# Reading an acidic, greasy helical surface with a nanobody

Some protein surfaces ask for two things at once. The patch considered here, on a DUF1801 domain-containing protein from an unclassified Virgibacillus, is built mainly from helices that display acidic side chains beside oily and aromatic ones. A binder must bury the greasy part without leaving the acids unanswered, and a side chain that suits one may offend the other.

The binder is a nanobody, a single antibody domain that reaches its target mostly through three loops, CDR1, CDR2 and CDR3. Nobody measured binding here: the structures and the effects described are all output from a structure prediction model. Residues are numbered sequentially along each chain.

Target sequence: MYGQKTQETDNSVIEFIENGESIERREEAYMLIDVFSEVTGYDPKMWRTGIIGFGKYNYYFPSGHEGEAPLVGFSPRKAKIGLYIEVEDIQCGELLKQLGPYTVGKYCMYINKVEDIHLDTLKAVVKRSVANLQEKHPHGD

Starting nanobody: QVQLQESGGGLVQPGGSLRLSCAASGTISSSNAMGWYRQAPGKERELVASIPSADITLYAESVEGRFTISRDNVKNTLYLQMNSLKPEDTAMYYCRDFWSKSWGQGTQVTVSS

The two are predicted to dock like this:
């Protein structure tokens, strides 16, 4: 999911949203900040990869180098919104069927609009994913 | 659905202050993601300030340092404190709930000598 250049930064989340987004995309970013901060208890942080991330955890590359990644995050891109939620190990198949329309990319799920998805389902998937990652990576605050 | 009612607008001299209120009623999935827009005559609505979460606020460059957005989650009321008002702040001000996509009816702010 993440490369060696993935890093949490001190860059302003609010400046990122306001400098690069249409009015509708800006509103969607604030809605996702609301959801992800509520479910995770973390404040949003900018990551080098253009992800607005919540929490973080450490992992090891096959080379042995250590990397870091957000527990969950999103990227409010012009055409689509990327949702960075780890789902492989949490058996979310039935929940994901209830989420609404999405496609799967190389590193994330994509949705067209926040209004197209079922928010209680998103919260449940995020909660399950974050809990699984924290159990696997107890040093990821 | 969410119903929004703005109040607190009026006529004020340049340099003056006003406090806008927006009472929200109905069911709000997460009451944190709201904002204030304004629309001057002949112009499009523009975001003035938003509060996407309890600890995060955002301001348009033209009002930063002069306006303060806040929320009382017990009363489900959004506020906009407007200080050092300028004639270019004259507009109809609208409350917006991002989740329900609801607008209020607006409250007029007029800044003139």
């Amino acid at each position: 999911m993440y490369g060696q250049k993935t890093q949490e930064t001190d860059n302003s989340v609010i400046e990122f949203i306001e400098n690069g987004e249409s009015i509708e995309r800006r509103e969607e970013a604030y809605m996702l900040i609301d959801v992800f901060s509520e479910v995770t208890g973390y404040d949003p942080k900018m990551w080098r990869t253009g992800i607005i991330g919540f929490g973080k955890y450490n992992y090891y590359f096959p080379s042995g180098h250590e990397g870091e990644a957000p527990l969950v995050g999103f990227s409010p891109r012009k055409a689509k919104i990327g949702l960075y939620i780890e789902v492989e190990d949490i058996q979310c198949g039935e929940l994901l069927k209830q989420l609404g329309p999405y496609t799967v990319g190389k590193y994330c799920m994509y949705i067209n609009k926040v209004e197209d998805i079922h928010l209680d389902t998103l919260k449940a998937v995020v909660k399950r994913s974050v809990a699984n990652l924290q159990e696997k990576h107890p040093h990821g605050d | 659905q969410v119903q929004l009612q703005e109040s607190g607008g009026g006529l004020v001299q340049p340099g003056g202050s006003l406090r806008l209120s927006c009472a929200a009623s109905g069911t709000i999935s997460s009451s944190n993601a709201m904002g204030w827009y304004r629309q001057a005559p002949g112009k499009e609505r523009e975001l003035v300030a938003s509060i996407p979460s309890a600890d995060i606020t955002l301001y348009a460059e033209s009002v930063e340092g002069r306006f303060t957005i806040s929320r009382d989650n017990v009363k489900n009321t959004l506020y906009l404190q407007m200080n050092s008002l300028k004639p270019e702040d004259t507009a109809m001000y609208y409350c917006r709930d991002f989740w329900s996509k609801s607008w209020g009816q607006g409250t007029q702010v007029t800044v003139s000598s």

In the starting model, the binder's F98 and W99, both in CDR3, covered the target's Y30, M31 and neighboring residues. R96 and K101 formed salt bridges with the target's E27 and E115. CDR2 lay over Y30, I14 and P44, while A33 in CDR1 sat against D34. Each mutant below is compared with the running best, which at first is this starting design.

## CDR3 aromatics and the CDR2 tip

The first mutant combined S50->A, F98->P and W99->F. S50, in CDR2, only grazed the target's Y30. F98 packed against E27, Y30 and M31, while W99 covered M31, V35, V114 and L119 and hydrogen-bonded to D34. With these three replacements, binding was predicted to come out far weaker than for the running best, which stayed in place. The model gave no reliable placement for the mutant, so there are no new contacts to read. Losing aromatic surface at position 98 may have contributed, but the three effects cannot be separated.

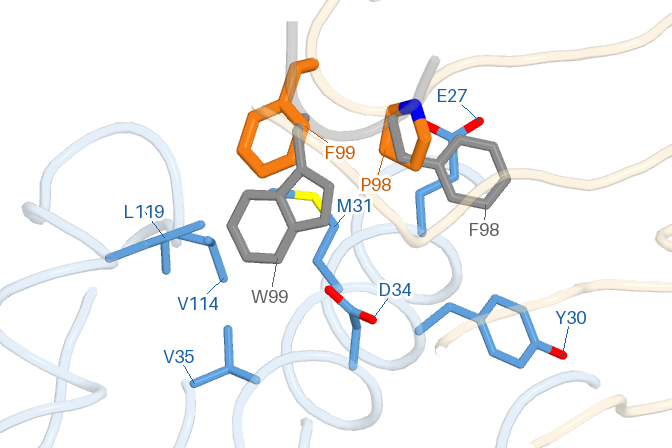
Close-up of F98->P and W99->F near the target's E27, Y30, M31, D34, V35, V114 and L119, with old side chains gray, new ones orange and target residues blue. Only one of the repeated predictions is pictured each time, with dashes for its possible hydrogen bonds; some don't hold up in repeat predictions, and the text doesn't count them.

Next came A54->R, in CDR2, where the alanine had no lasting contact with the target. It was through this replacement alone that the binder was modified, and its predicted affinity held roughly steady. The running best was kept. The arginine found no lasting contact either, which fits the flat result.

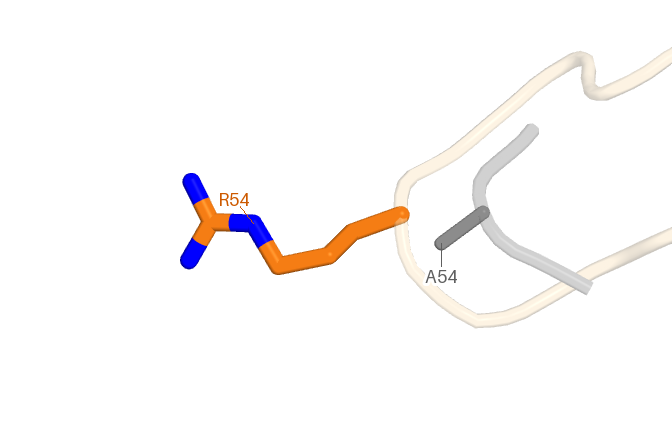
Close-up of A54->R, with no target residue close enough to be drawn.

F98->Y followed, at the CDR3 position that packed on the target's E27, Y30 and M31. Seemingly, this mutant's predicted affinity was higher than that of the running best, and it took over that role. Y98 kept all three contacts, although the binder's Y37 lost its hydrogen bond to E27. Tyrosine keeps the aromatic ring and adds a polar group, which probably suits a spot that is both greasy and acidic.

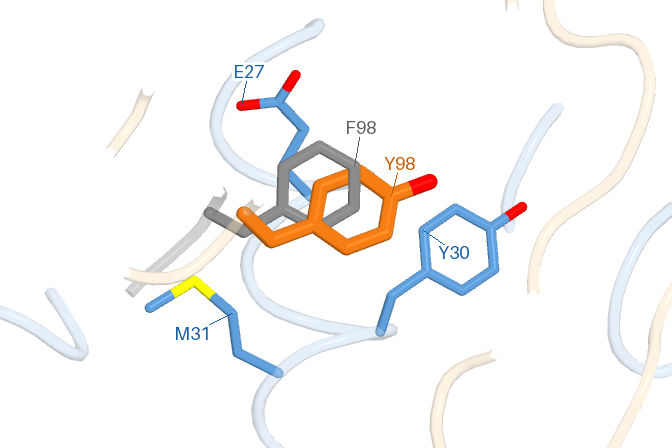
Close-up of F98->Y beside the target's E27, Y30 and M31.

## Three loops around D34

Another triple mutant carried A33->F, I56->L and Y98->N. A33 packed on the target's D34, I56 on P44, and Y98 on E27, Y30 and M31. In this model, the trio appeared to leave the binder far worse at binding the target, and the running best stood. No dependable pose emerged. Asparagine lacks the ring that tyrosine offered at 98, a plausible handicap, but the blame cannot be divided among the three.

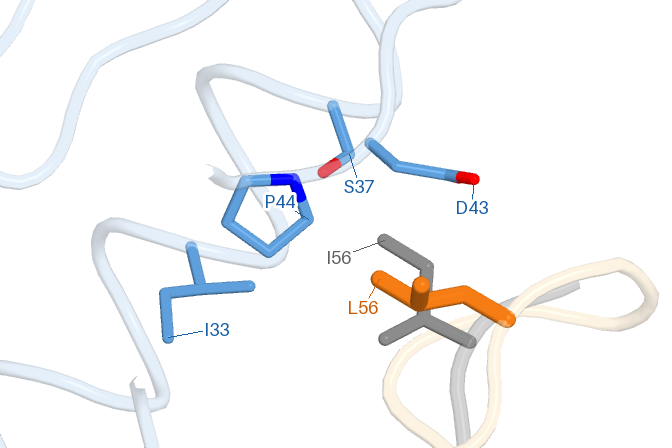
Close-up of I56->L near the target's I33, S37, D43 and P44.

S53->I changed a CDR2 serine that lightly touched the target's D34 and S37. Within the binder, this single change was predicted to decrease affinity for the target by a wide margin, so it was not carried forward. The mutant had no trustworthy pose. An oily side chain beside an acid is a likely mismatch.

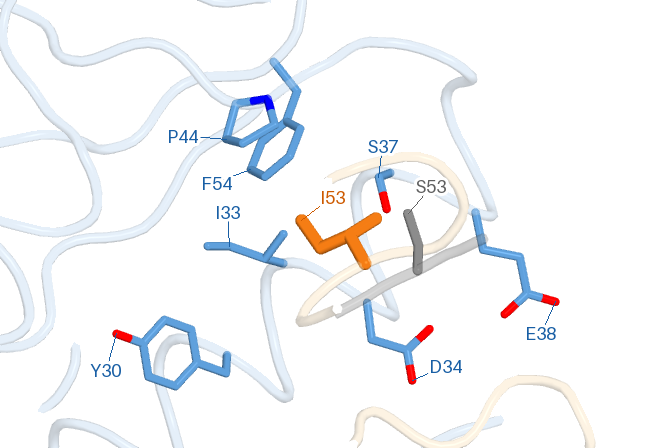
Close-up of S53->I, laid onto the earlier design's pose, near the target's Y30, I33, D34, S37, E38, P44 and F54.

The next mutant joined P52->I, R96->S and K101->Y. P52 packed on the target's I33, while R96 and K101 held salt bridges with E27 and E115. With all three replaced, binding was predicted to be far weaker than for the running best, which remained. Again the model could not settle on a placement. Removing two positive charges from an acidic site probably hurt, though the share owed to each replacement is unknown.

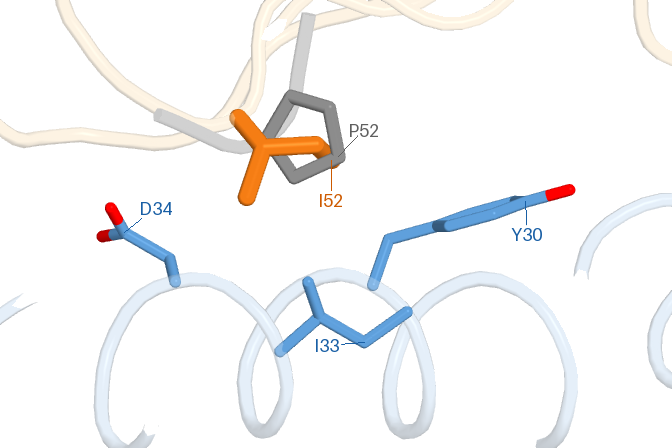
Close-up of P52->I near the target's Y30, I33 and D34.

Y59->W and Y98->F were then made together. Y59, in CDR2, grazed the target's I14; Y98 packed on E27, Y30 and M31. It was through this pair that the binder was modified, and its predicted affinity fell, leaving the running best unchanged. F98 kept the same packing, W59 merely brushed N11, and Y37 regained its hydrogen bond to E27. The drop agrees with the earlier gain from F98->Y, but W59 may have played a part.

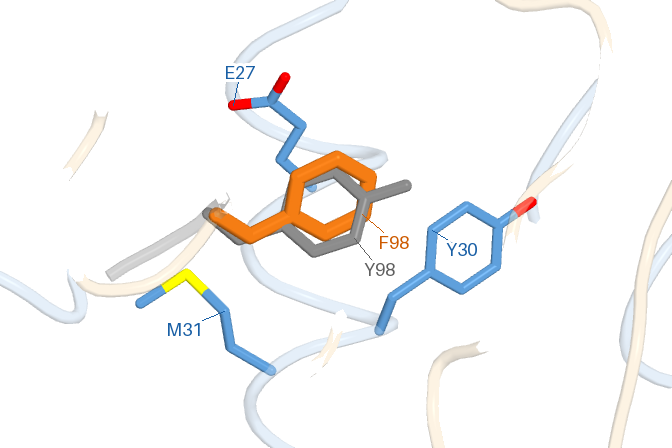
Close-up of Y98->F beside the target's E27, Y30 and M31.

## CDR2 over D34 and E38

S53->N returned to the serine near the target's D34 and S37. Seemingly, the mutant's predicted affinity was far higher than that of the running best, and it became the new one. N53 itself made only light contact, now with I33, D34, S37 and E38. Around it, N32's backbone gained a hydrogen bond to D34, P52 packed on D34, and I56 packed on D43. A polar, uncharged side chain seems compatible with this acidic corner, though the size of the gain is not explained by N53's own contacts.

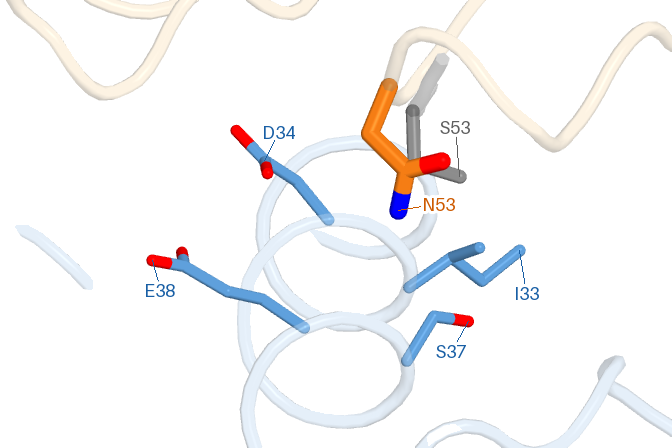
Close-up of S53->N near the target's I33, D34, S37 and E38.

P52->F, N53->S and A54->R were made together. P52 packed on the target's I33 and D34, N53 lay lightly over the acidic corner, and A54 touched nothing lasting. In this model, the trio appeared to leave the binder better at binding the target, and it was carried forward. F52 packed on Y30, I33 and D34. S53 hydrogen-bonded to D34 through both its backbone and its side chain, and packed on E38. R54 made a salt bridge with D43 and hydrogen bonds to the backbone of G41 and Y42. Some contacts elsewhere were lost, including N32's bond to D34. The larger aromatic and the added positive charge both plausibly suit their surroundings, but the gain belongs to the set.

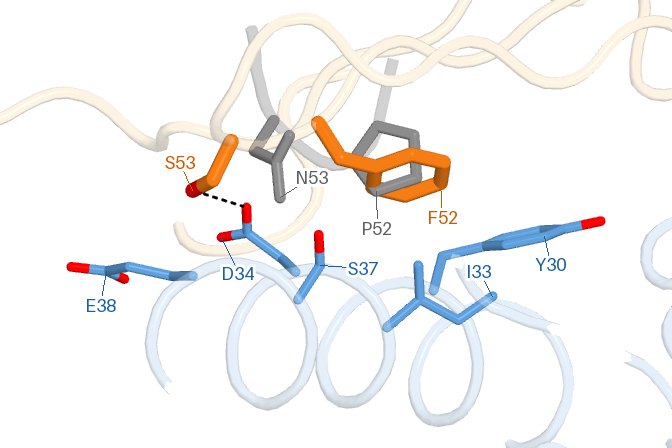
Close-up of P52->F and N53->S near the target's Y30, I33, D34, S37 and E38.

## W99 and A33

W99->Y tested the large CDR3 ring that covered the target's M31, V35, V114 and L119 and hydrogen-bonded to D34. Within the binder, this change was predicted to decrease affinity for the target, so the running best held. Y99 kept the bond to D34 and packed on M31 and D34, but no longer on V35, V114 or L119. R54 also lost its salt bridge with D43. The smaller ring probably covers too little of the greasy surface.

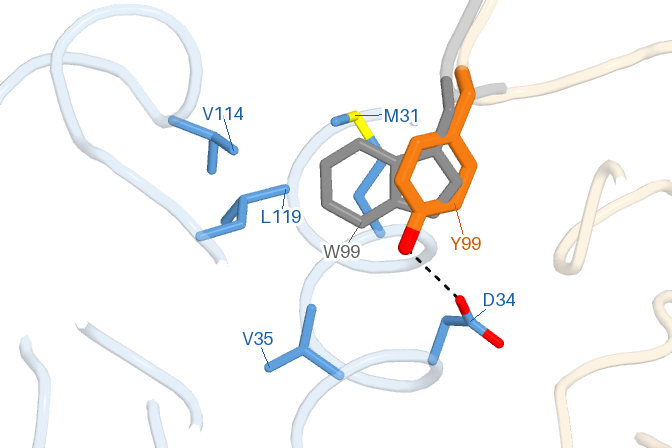
Close-up of W99->Y near the target's M31, D34, V35, V114 and L119.

A33->N replaced the small CDR1 residue packed on the target's D34. With it, binding was predicted to be far weaker than for the running best, which was retained. N33 still packed on D34 and even gained a hydrogen bond to the backbone of Y30. The contacts do not account for the loss; a likely guess is that there is little room for anything bulkier than alanine.

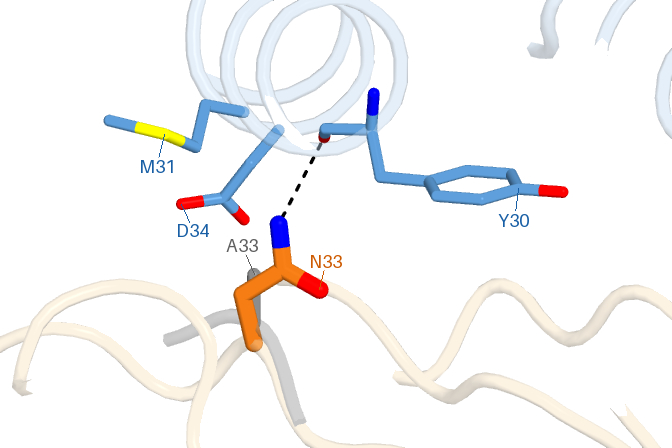
Close-up of A33->N near the target's Y30, M31 and D34.

A33->H put an aromatic ring at the same spot against D34. It was through this replacement that the binder was modified, and its predicted affinity fell sharply; the running best did not change. H33 packed on Y30 and D34, while R54 lost its salt bridge with D43. Extra contact at 33 again brought no predicted benefit, in keeping with a tight space.

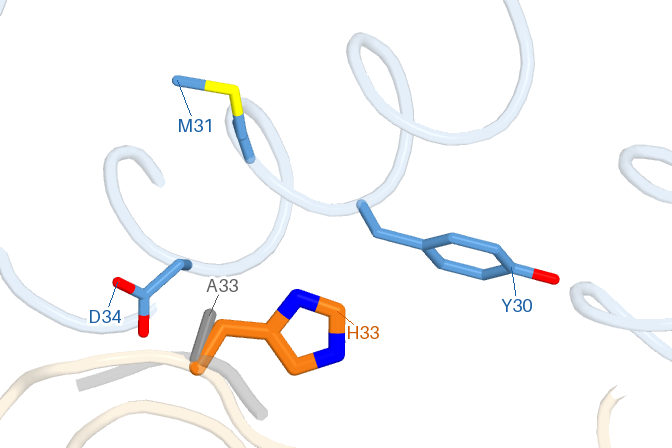
Close-up of A33->H near the target's Y30, M31 and D34.

## Y98, L58 and A33

Y98->W enlarged the CDR3 ring that, in the running best, packed on the target's E27 and Y30. Seemingly, the mutant's predicted affinity was lower, and it was set aside. W98 hydrogen-bonded to E27 and packed on E27, M31 and V114, but the whole pose shifted and A33 moved off D34. The bulkier ring may not fit without disturbing the rest.

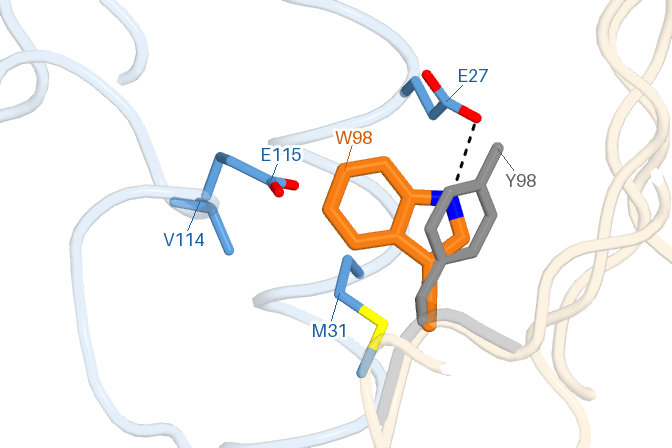
Close-up of Y98->W, with the old binder laid onto the new pose, near the target's E27, M31, V114 and E115.

L58->V trimmed a CDR2 leucine packed on the target's I14. In this model, it appeared to leave the binder worse at binding the target, so leucine stayed. V58 still packed on I14, but a shorter side chain probably fills the greasy spot less well.

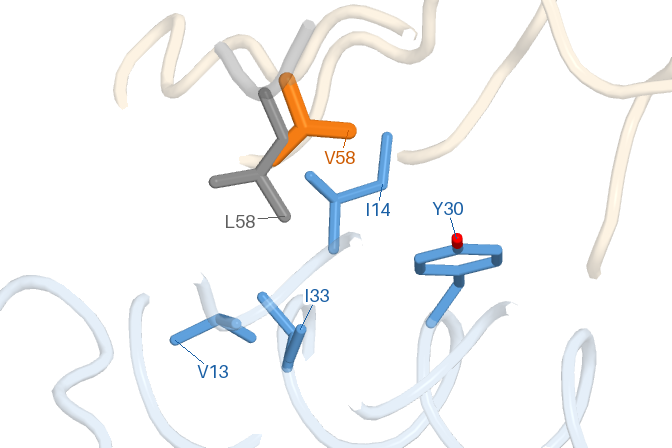
Close-up of L58->V near the target's V13, I14, Y30 and I33.

L58->M tried a longer, flexible side chain at that same contact with I14. Within the binder, this change was predicted to leave affinity for the target about the same, and the running best was kept. M58 packed on V13, I14 and I33. It is oily and similar in bulk to leucine, which may be why it was tolerated.

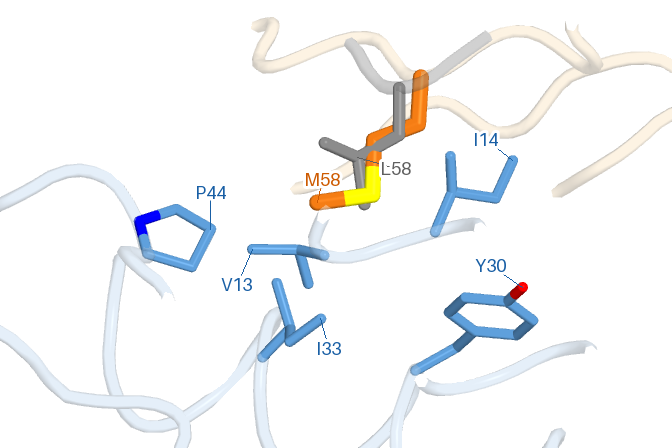
Close-up of L58->M near the target's V13, I14, Y30, I33 and P44.

A33->R brought a long, positively charged side chain to the alanine's place on D34. With it, binding was predicted to be far weaker than for the running best, which stood. R33 formed a salt bridge with the target's E27 and packed on Y30, but the packing on D34 was gone. Even a favorable charge pairing did not rescue the position, and size remains the likeliest objection.

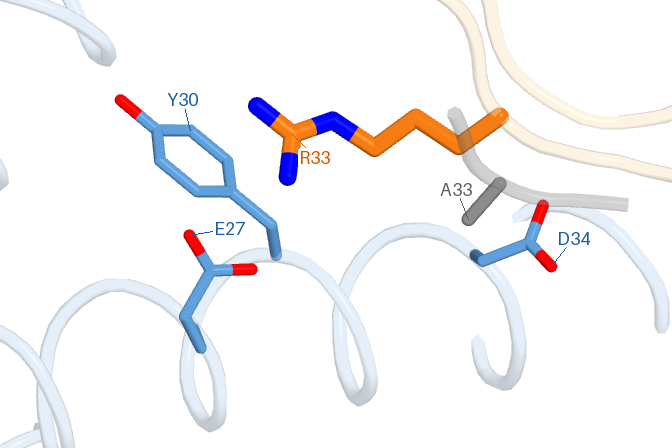
Close-up of A33->R near the target's E27, Y30 and D34.

## The CDR2 tip and its flank

S53->D changed the serine that hydrogen-bonded to the target's D34 and packed on E38. It was through this replacement that the binder was modified, and its predicted affinity fell, so serine was retained. D53 kept the backbone bond to D34 and the packing on E38, but set a negative charge close to both acids. Repulsion between like charges is the probable reason.

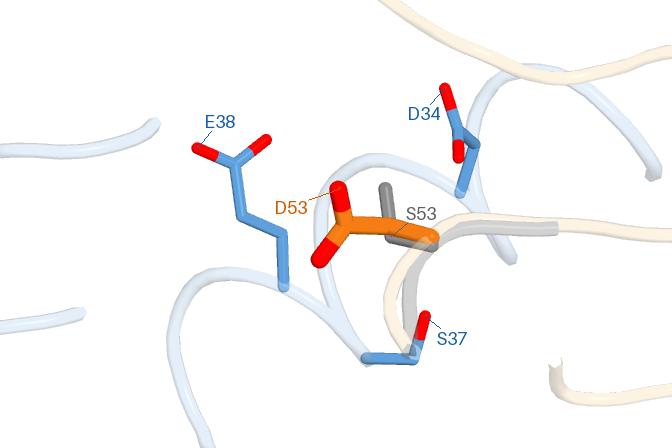
Close-up of S53->D near the target's D34, S37 and E38.

R54->K and Y59->D were made together. R54 bridged to the target's D43 and hydrogen-bonded to the backbone of G41 and Y42; Y59 grazed I14. Seemingly, the double mutant's predicted affinity was higher than that of the running best, and it took its place. K54 hydrogen-bonded to the backbone of E38 instead, and D59 still only grazed I14. I56 gained packing on S37, and L58 on V13 and P44, while K101 lost its salt bridge with E115. The added packing may help, but the contacts do not show which replacement mattered.

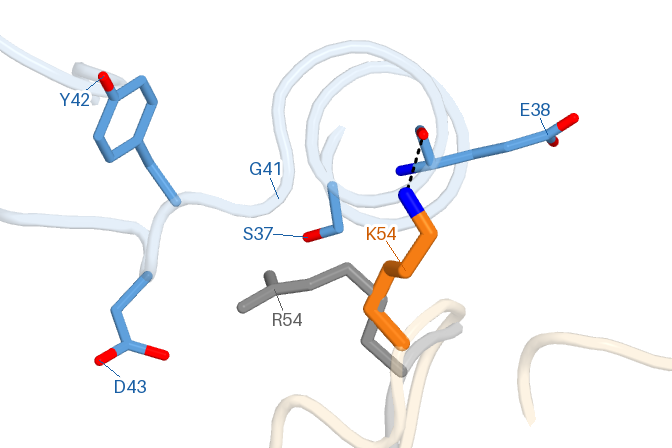
Close-up of R54->K near the target's S37, E38, G41, Y42 and D43.

That double mutant is the overall best, predicted to bind far better than the starting design. It differs from the start by P52->F, A54->K, Y59->D and F98->Y; position 53 is serine once more.

Best design: QVQLQESGGGLVQPGGSLRLSCAASGTISSSNAMGWYRQAPGKERELVASIFSKDITLDAESVEGRFTISRDNVKNTLYLQMNSLKPEDTAMYYCRDYWSKSWGQGTQVTVSS

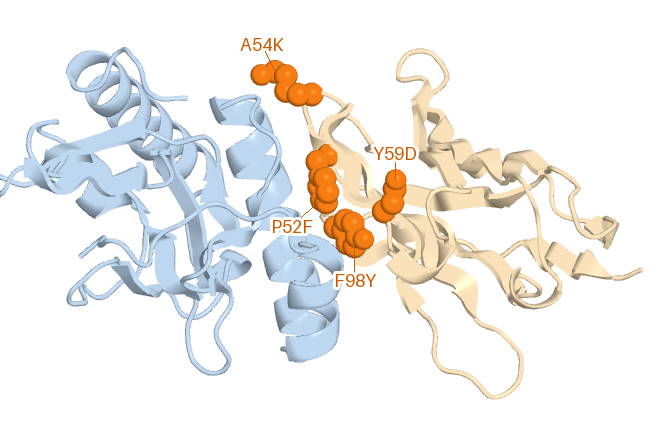
The whole final complex, with the target pale blue, the binder pale orange and the side chains that differ from the start shown as orange spheres.

## What this target wants from a binder

The predictions favor a broad aromatic anchor in CDR3. Tryptophan at 99 covers the target's M31, V35, V114 and L119 while bonding to D34, and tyrosine there was predicted to be weaker. At 98, tyrosine did better than phenylalanine when tested alone, and tryptophan did worse: the site seems to want a ring of moderate size with some polarity, facing E27 and Y30.

Position 33 should stay small. Asparagine, histidine and arginine were each predicted to be far worse than alanine, whatever contacts they gained. At 58, leucine or methionine suits the greasy patch around I14, while valine appears too short.

Near D34 and E38, position 53 favors a small polar, uncharged side chain. Serine and asparagine both appeared in improved designs, though their ranking depends on the neighbors; isoleucine and aspartate were unfavorable. Phenylalanine at 52 and a positive charge at 54 belong to the best design, but their separate worth is unproven, as is that of aspartate at 59. R96 still pairs with E27 in that design, so keeping it looks prudent, while K101's salt bridge seems dispensable.

Above all, the predictions advise against oily or negative side chains at 53, bulk at 33, and giving up the aromatic surface at 98 and 99.